How does a small protein hold on to a surface that is mostly oily, yet has charged groups and exposed backbone around its edges? Oily side chains can bury themselves there, but each polar group they cover needs a partner or it pays a price. That is the problem posed by one face of a YceI-like domain protein from Campylobacterales, a patch rich in methionine, isoleucine and cysteine, with acidic residues close by.

Our binder has 71 residues. Its first helix lies across the oily patch, a second helix adds a contact, and a strand pairs with the target's edge. Everything here, shapes and outcomes alike, comes from a structure prediction model; no assay has measured any of it.

Target: MKKLLITLLMSLPLLAGNLQLKEGFVAAHTEMLMDSTIDPLNTALQADISIQADDITSLSGKFWIEMNLFSSDNKDRDEHMHDATEVSKYPLATYTLSKVTKLRGDNEYKIEGTLNFFSQSKPFSTRSEITLEKGILTINATSMIKVSDYGLDMPCILFMCVRDEVDLFIKAVLVQ

Starting binder: GLSLAEVLKLLEGLIFVIAGIDDAARERAFADIQRIVDEYPEYFEPGEPVPARYRDSNGNRVERRLYRPEQ

Structure prediction before any mutation:
């Protein structure tokens, strides 16, 4: 009798509306001058994201990816890409949200935060489509980074360099 | 003979090899760059360098310049 009552007092209530990531990816696109494209894909997006009272503007937390899980249709290029981005030294790219603001467009939001990529952390913001319907939160973002801003130098021969601007296409589906 | 665009595409393909950490593969790539420069004198002036920029296996920024030999 006495031992059973002590065990029940250690229960804690649920404090936060943490979301579970059901699926997500980061697709990158860059190119070279002679019509060569580089389209790595990372389907192992990870998230620690919370929401308050189904208010999209209350979203907080972080997303991250393991850099060695980016791959394309060219295995040798993937190896060179992993070497060039030094994935053993910089294994993660991490985005920490600081603010989400509703914009004028339908389901359009501004996401602000800090991107840690390669050797540096920088403020980074993007316009995103965000919906929340029946407990399913969906984020679609299109953005661009200059990898040189993070200390990553692209190699060159003559005037031909890997393009510094990398287009990003991010999707995350989270459930309550 | 290859067109200028086709020659540039061959050189572009070697960018990823010089960016890697394998010193032996990088030196083979530079030999290939030199061979291409020598084979296509219509596109490469004597005495004008063909620069390549990369990071070496120690992480140092390097610029290496290749030249077409004078006739």
């Amino acid at each position: 009798m006495k031992k059973l009552l002590i065990t029940l007092l250690m229960s804690l209530p649920l404090l936060a509306g943490n979301l579970q990531l059901k699926e997500g990816f980061v697709a990158a696109h860059t190119e070279m001058l002679m019509d060569s494209t580089i389209d790595p894909l990372n389907t192992a997006l990870q998230a620690d994201i919370s929401i308050q009272a189904d208010d999209i503007t209350s979203l907080s937390g972080k997303f991250w990816i393991e850099m060695n899980l980016f791959s394309s249709d060219n295995k040798d290029r993937d190896e060179h890409m992993h070497d060039a981005t030094e994935v053993s030294k910089y294994p993660l790219a991490t985005y920490t949200l600081s603010k989400v603001t509703k914009l004028r467009g339908d389901n359009e939001y501004k996401i602000e935060g800090t991107l840690n990529f390669f050797s540096q952390s920088k403020p980074f913001s993007t316009r995103s489509e965000i919906t929340l319907e029946k407990g399913i939160l969906t984020i679609n973002a299109t953005s661009m980074i200059k990898v040189s801003d993070y200390g990553l130098d692209m190699p060159c021969i003559l005037f031909m360099c890997v393009r510094d601007e990398v287009d990003l296409f991010i999707k995350a589906v989270l459930v309550q | 003979g290859l067109s200028l665009a086709e020659v540039l595409k061959l050189l572009e393909g070697l960018i990823f090899v010089i960016a890697g950490i394998d010193d032996a593969a990088r030196e083979r790539a530079f030999a290939d760059i030199q061979r291409i420069v020598d084979e296509y004198p219509e596109y490469f002036e004597p005495g004008e360098p063909v620069p390549a920029r990369y990071r070496d296996s120690n992480g140092n920024r390097v610029e290496r310049r290749l030249y077409r030999p004078e006739q």

Each round changes the running best, and a variant replaces it only if its predicted binding is better.

## Round 1: position 33

In which direction does Ile33Tyr push binding? In the binder's second helix, Ile33 rests against the target's Ile157. Downward, and by a lot, in the prediction; the running best stays. The model offers no trustworthy placement for Tyr33, so there are no new contacts to read. Perhaps the larger ring with its polar hydroxyl suits this oily spot poorly.

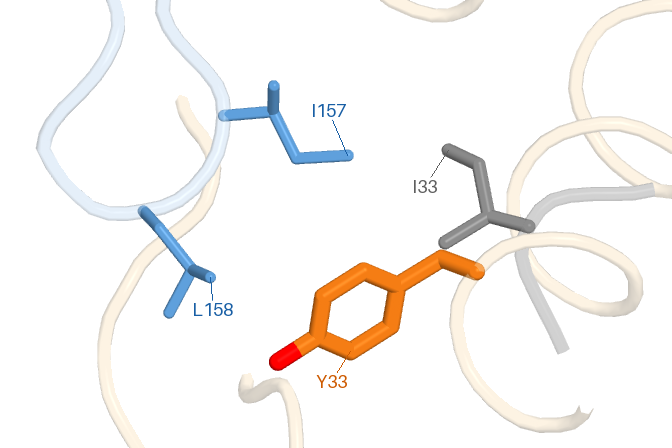
Ile33Tyr near the target's Ile157 and Leu158, with the old side chain in gray, the new one in orange and the target in blue. In every panel, a dashed line is a polar contact in that particular model; the description keeps to bonds found in a majority of the models.

## Round 2: positions 8 and 52

Do Leu8Tyr and Ala52Gly, made together, do anything to binding at all? Leu8, on the first helix, packs against the target's Met34 and Met160, while Ala52, on the first strand, just grazes Cys156 and Ile157. Yes, they are predicted to weaken it, so the running best is unchanged. Neither new residue has a dependable pose. Tyrosine brings a polar group to an oily contact and glycine loosens a strand, but the pair cannot tell us which matters.

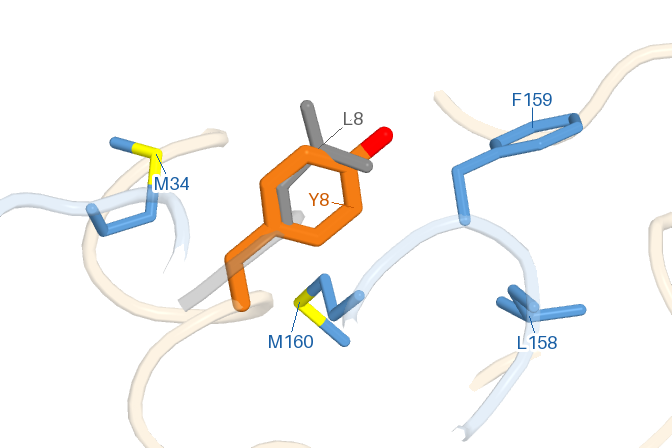
Leu8Tyr beside the target's Met34, Leu158, Phe159 and Met160.

## Round 3: position 16

Describe the change in predicted affinity resulting from Phe16Met. Phe16 sits on the first helix, in contact with the target's Met32, Ile38, Arg77, His80 and Val162. Predicted affinity holds steady, and the running best carries on. Met16 keeps His80 and picks up Met81 but gives up the other four, and the binder's Ile15 loses Cys156. The shorter contact list doesn't explain the level result, though methionine is at least still oily.

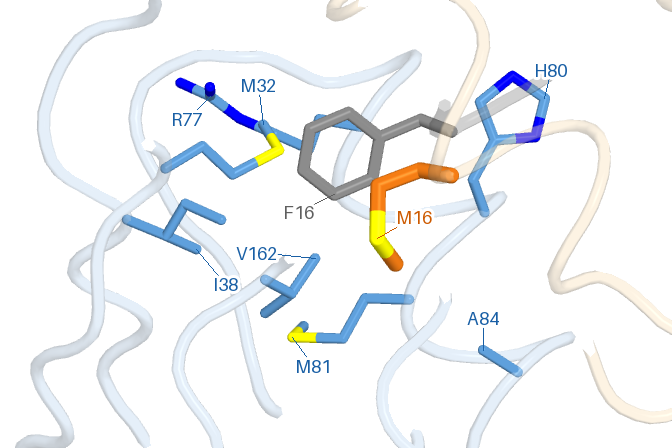
Phe16Met among the target's Met32, Ile38, Arg77, His80, Met81, Ala84 and Val162.

## Round 4: position 9

In which direction does Lys9Trp push binding? Lys9 lies along the first helix, its side chain against the target's Met34. Nowhere, by the prediction; the running best stays put. Trp9 has only a marginal touch on Ser36. A large aromatic ring finds little to cover here, which suggests that this position sits at the margin of the interface.

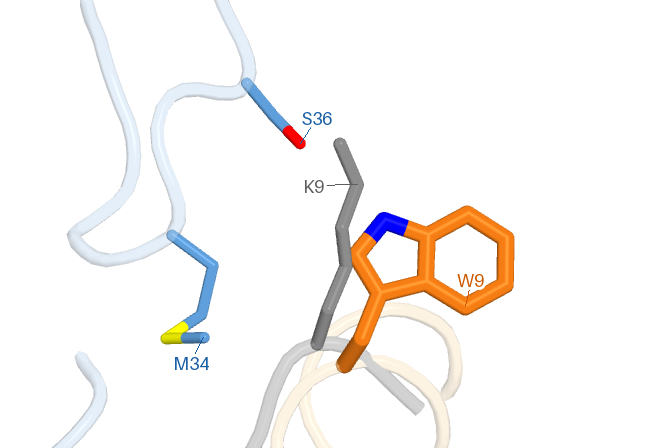
Lys9Trp near the target's Met34 and Ser36.

## Round 5: positions 12 and 55

Do Glu12Leu and Arg55Glu together do anything to binding? On the first helix, Glu12 packs on the target's Met32 and Met34, and its side chain hydrogen-bonds to the backbone of Leu33 and Met34. On the strand, Arg55 forms a salt bridge with Asp153. Yes, the pair is predicted to weaken it severely, and the running best is kept. No reliable contacts remain to inspect. Leucine cannot make Glu12's hydrogen bonds, and Glu55 would set negative against negative; either loss could contribute.

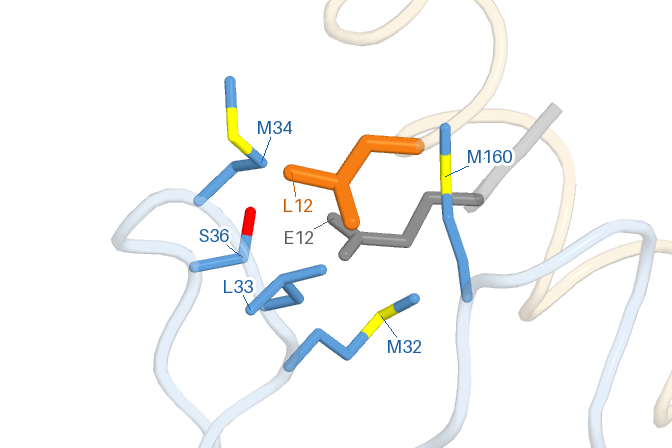
Glu12Leu near the target's Met32, Leu33, Met34, Ser36 and Met160.

## Round 6: position 52

What happens to predicted affinity with Ala52Trp? Ala52 is the small strand residue that only brushes the target's Cys156 and Ile157. Predicted affinity falls, and the running best remains. Trp52 gets no confident placement. The likeliest reason is size: a bulky ring replaces a methyl group where strand and target run close together.

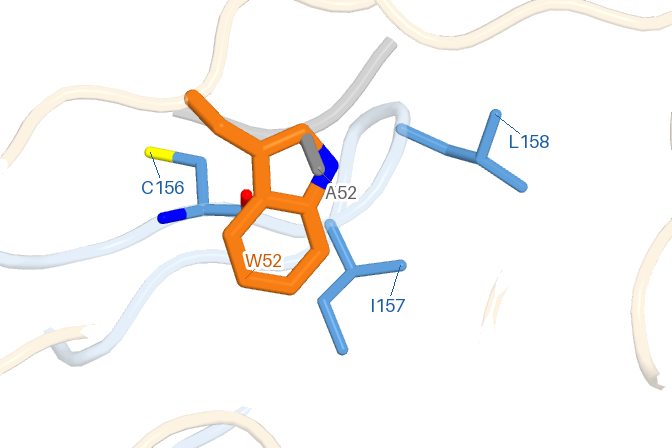
Ala52Trp beside the target's Cys156, Ile157 and Leu158.

## Round 7: position 5

In which direction does Ala5Ile push binding? Ala5, near the start of the first helix, has a slight contact with the target's Met34. Neither up nor down, in the prediction, so the running best does not change. Ile5 does pack more fully on Met34. More oily contact, then, isn't automatically a predicted gain, and the contacts don't say why.

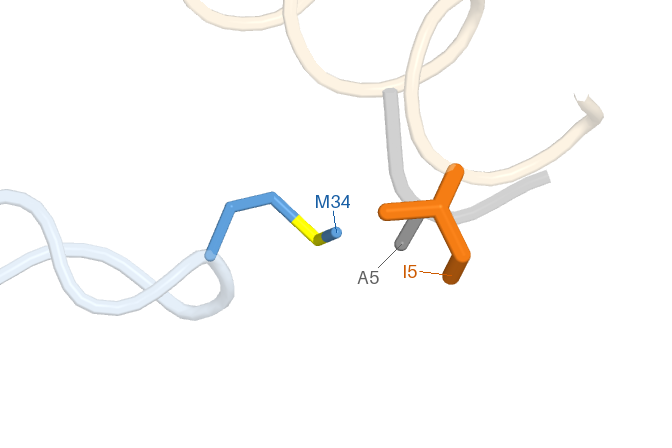
Ala5Ile against the target's Met34.

## Round 8: position 12

Does Glu12Asp do anything to binding at all? Glu12 still packs on the target's Met32 and Met34 and hydrogen-bonds to the backbone at Leu33 and Met34. Yes, it is predicted to weaken it; the running best holds its place. The pose of Asp12 can't be trusted. The charge is the same and only the length differs, so the shorter side chain probably reaches its partners less well.

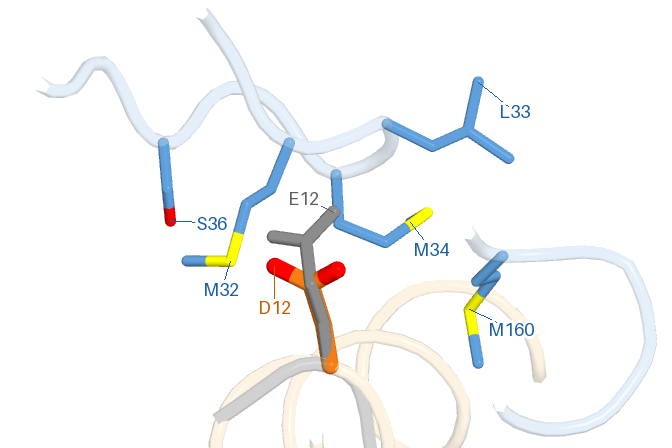
Glu12Asp near the target's Met32, Leu33, Met34, Ser36 and Met160.

## Round 9: position 15

Describe the change in predicted affinity resulting from Ile15Pro. Ile15 lies mid-helix, touching the target's Met32, Pro155, Cys156, Ile157 and Met160. Predicted affinity falls steeply, and the running best survives. The model finds no dependable interface for Pro15. Proline disrupts helices, so the damage may well extend beyond this one side chain.

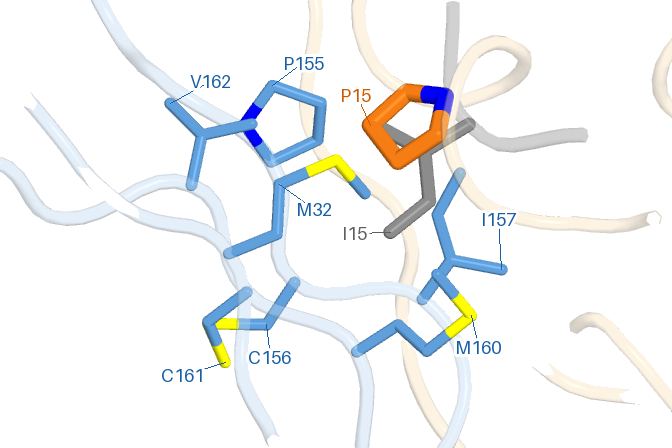
Ile15Pro amid the target's Met32, Pro155, Cys156, Ile157, Met160, Cys161 and Val162.

## Round 10: positions 20 and 53

In which direction do Gly20Met and Arg53Ile, made together, push binding? Gly20, in the loop after the first helix, scarcely meets the target's Asp83. Arg53, on the strand, packs on Cys156 and pairs with it backbone to backbone. The prediction shows no real movement, and the running best stays. Met20 now packs on His80 and Asp83, and Ile53 keeps the backbone pairing but loses the side-chain packing. Elsewhere, the binder's Ile18 gains Pro155, Arg55 trades Asp153 for Glu86, and Arg61 loses its salt bridge to Asp153. Gains and losses may offset each other.

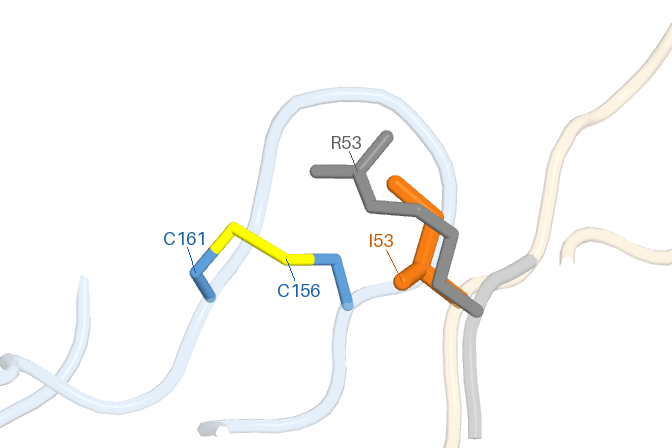
Arg53Ile near the target's Cys156 and Cys161.

## Round 11: position 53

Does Arg53Glu do anything to binding? Once more the old residue is Arg53, paired with the target's Cys156 through the backbone and packed on it. Yes, it is predicted to weaken it, and the running best is retained. Glu53 has no reliable pose. Swapping a positive charge for a negative one, on a target with acidic Asp153 nearby in sequence, may be what hurts.

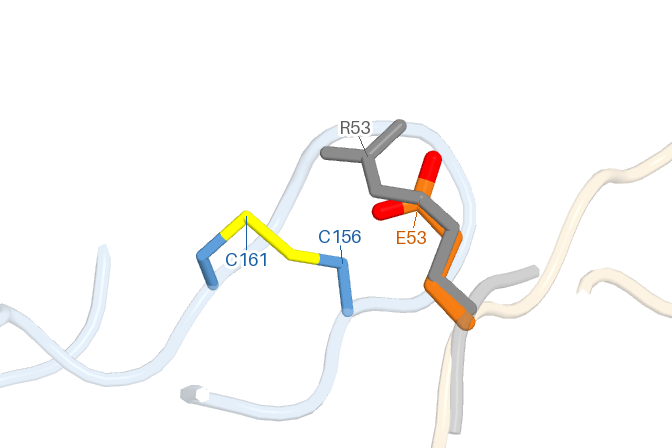
Arg53Glu near the target's Cys156 and Cys161.

## Round 12: positions 12 and 14

What do Glu12Leu and Leu14Ile together do to predicted affinity? Glu12 has its packing on the target's Met32 and Met34 and its hydrogen bonds to the backbone of Leu33 and Met34; Leu14, also on the first helix, has a faint contact with Ile157. Predicted affinity falls, and the running best stands. Neither replacement is placed with confidence. Losing Glu12's hydrogen bonds is a plausible cause, but the pair leaves Leu14Ile's share unknown.

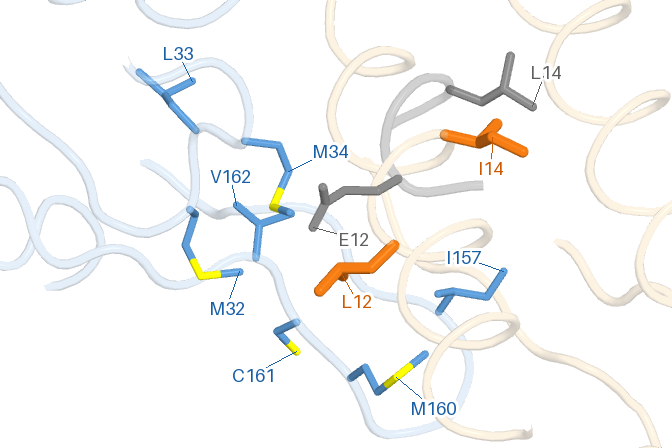
Glu12Leu and Leu14Ile near the target's Met32, Leu33, Met34, Ile157, Met160, Cys161 and Val162.

## Round 13: positions 12 and 21

In which direction do Glu12Gln and Ile21Val, made together, push binding? Glu12 holds the contacts we have just listed, and Ile21, in the loop, packs on the target's Asp83. Upward, in the prediction, and this pair becomes the running best. Gln12 keeps the old packing and backbone hydrogen bonds, adds packing on Met160 and gains a hydrogen bond to Ser36. Val21 still packs on Asp83. Phe16 gains Met81, while Ile15 loses Cys156. Glutamine matches glutamate's length without its charge, which may suit this site, though the credit can't be divided between the two mutations.

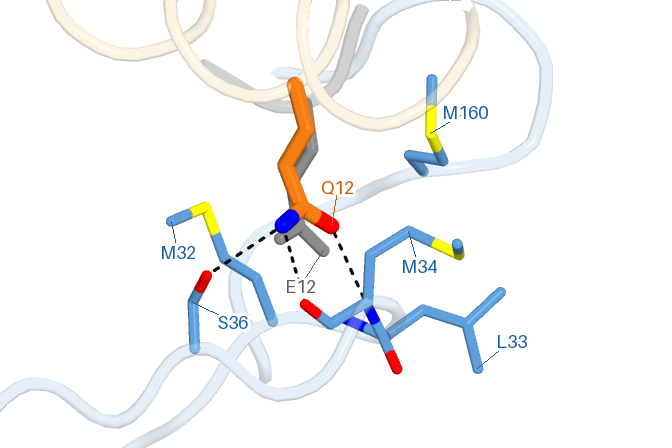
Glu12Gln near the target's Met32, Leu33, Met34, Ser36 and Met160.

## Round 14: position 16

Does Phe16Gln do anything to binding at all? Phe16 now packs on the target's Ile38, Arg77, His80, Met81 and Val162. Yes, it is predicted to weaken it badly, so the running best is untouched. Gln16 has no trustworthy pose. Methionine was tolerated here and glutamine is not, which points to a need for an oily side chain.

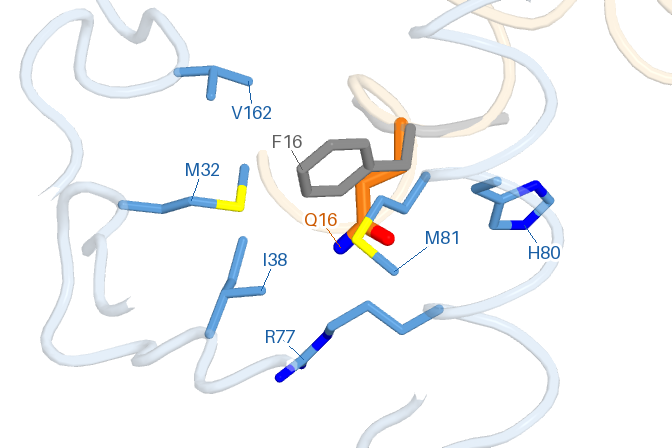
Phe16Gln among the target's Met32, Ile38, Arg77, His80, Met81 and Val162.

## Round 15: positions 11 and 20

Describe the change in predicted affinity resulting from Leu11Gln with Gly20His. Leu11, on the first helix, packs on the target's Met160; Gly20 lightly touches Asp83 and Ala84. Predicted affinity drops sharply, and the running best persists. Neither new side chain is placed reliably. A polar group in place of leucine against Met160 is one likely cost, but histidine's part can't be separated.

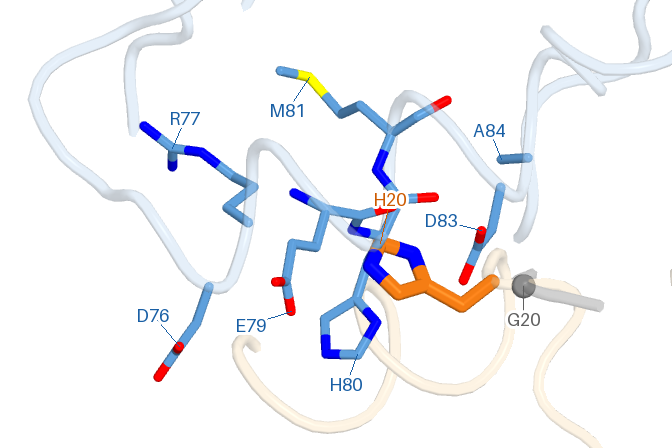
Gly20His, laid onto the earlier design's pose, near the target's Asp76, Arg77, Glu79, His80, Met81, Asp83 and Ala84.

## Round 16: positions 5 and 8

In which direction do Ala5Ser and Leu8Phe together push binding? Ala5 has its slight touch on the target's Met34, and Leu8 packs on Met34, Phe159 and Met160. Downward, in the prediction; the running best is still the one from round 13. No dependable contacts replace the old ones. Phenylalanine is oily too, so if it is at fault, its size is the likelier reason, but serine may share the blame.

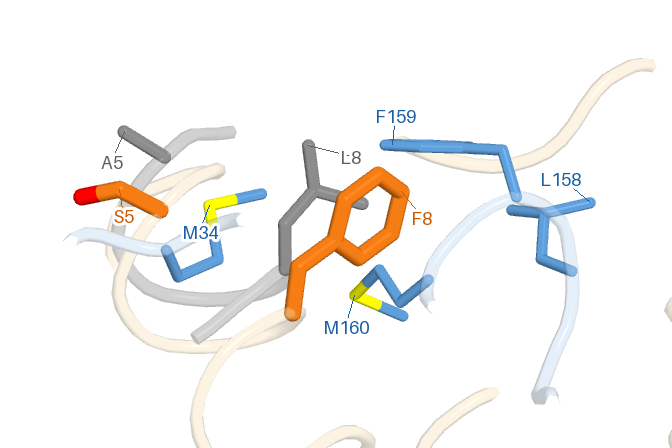
Leu8Phe and Ala5Ser near the target's Met34, Leu158, Phe159 and Met160.

## Round 17: position 15

Does Ile15Leu do anything to binding? Ile15 packs on the target's Met32, Pro155, Ile157 and Met160. Yes, it is predicted to strengthen it greatly, and it becomes the running best. Leu15 keeps Met32, Pro155 and Ile157, gives up Met160, and adds Cys156, Cys161 and Val162; the binder's Ile18 also gains Pro155. The two side chains have the same atoms, so the differently branched shape probably fits this pocket better.

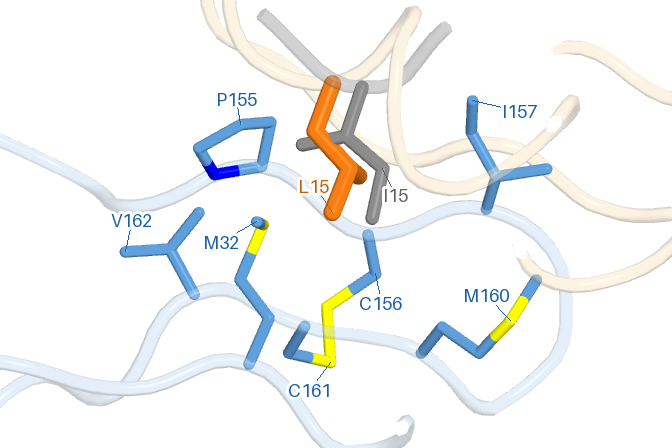
Ile15Leu amid the target's Met32, Pro155, Cys156, Ile157, Met160, Cys161 and Val162.

## Round 18: position 17

How does predicted affinity change with Val17Ala? Val17, on the first helix, packs on the target's His80. Predicted affinity rises, and this variant becomes the running best. Ala17 still packs on His80, while its neighbors gain: Leu15 on Met160, Phe16 on Met154, Ala19 on Ala84. A smaller side chain may let the helix settle closer.

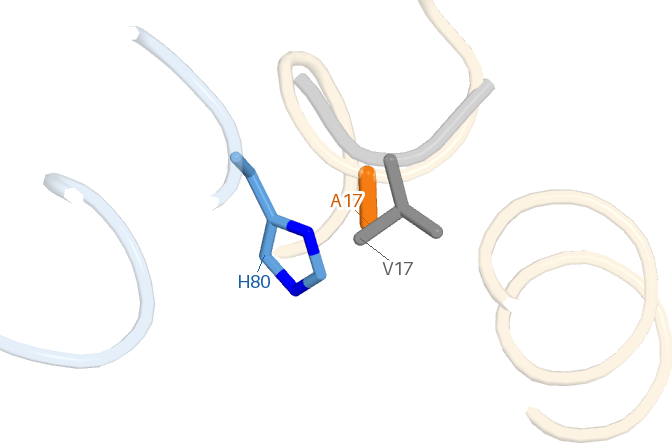
Val17Ala beside the target's His80.

## What this target wants

The design from round 18 is the overall best, predicted to bind far better than the start. It carries Glu12Gln, Ile15Leu, Val17Ala and Ile21Val.

Final binder: GLSLAEVLKLLQGLLFAIAGVDDAARERAFADIQRIVDEYPEYFEPGEPVPARYRDSNGNRVERRLYRPEQ

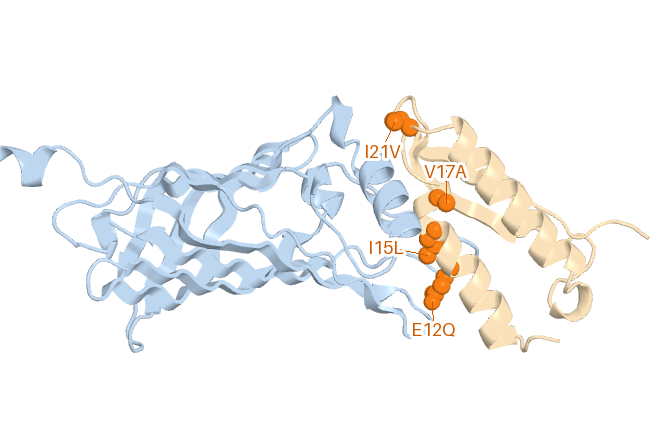
The whole final complex, with the target in pale blue, the binder in pale orange and the side chains that differ from the start as orange spheres.

So what do the predictions favor? Above all, an oily face on the first helix. Leucine at 15 reaches the most target residues, and proline there is to be avoided. Position 16 wants an oily side chain: phenylalanine or methionine, not glutamine. Leucines at 8 and 11 look worth keeping, though their replacements were tried only in pairs.

Position 12 asks for something else, a polar side chain long enough to hydrogen-bond with the target's backbone near Met34. Glutamine looks best, although it arrived with Ile21Val; aspartate appears too short, and leucine did poorly in both its pairings.

Around these, small is favored at 17, and tryptophan is disfavored at 52. Isoleucine at 33 is preferred to tyrosine. On the strand, backbone pairing with Cys156 and Leu158 matters, and glutamate at 53 is best avoided. Arginines at 55 and 61 offer positive charge to the target's Asp153, a sensible match that no round tested alone. Positions 5 and 9 seem forgiving, and so poor places to look for large gains.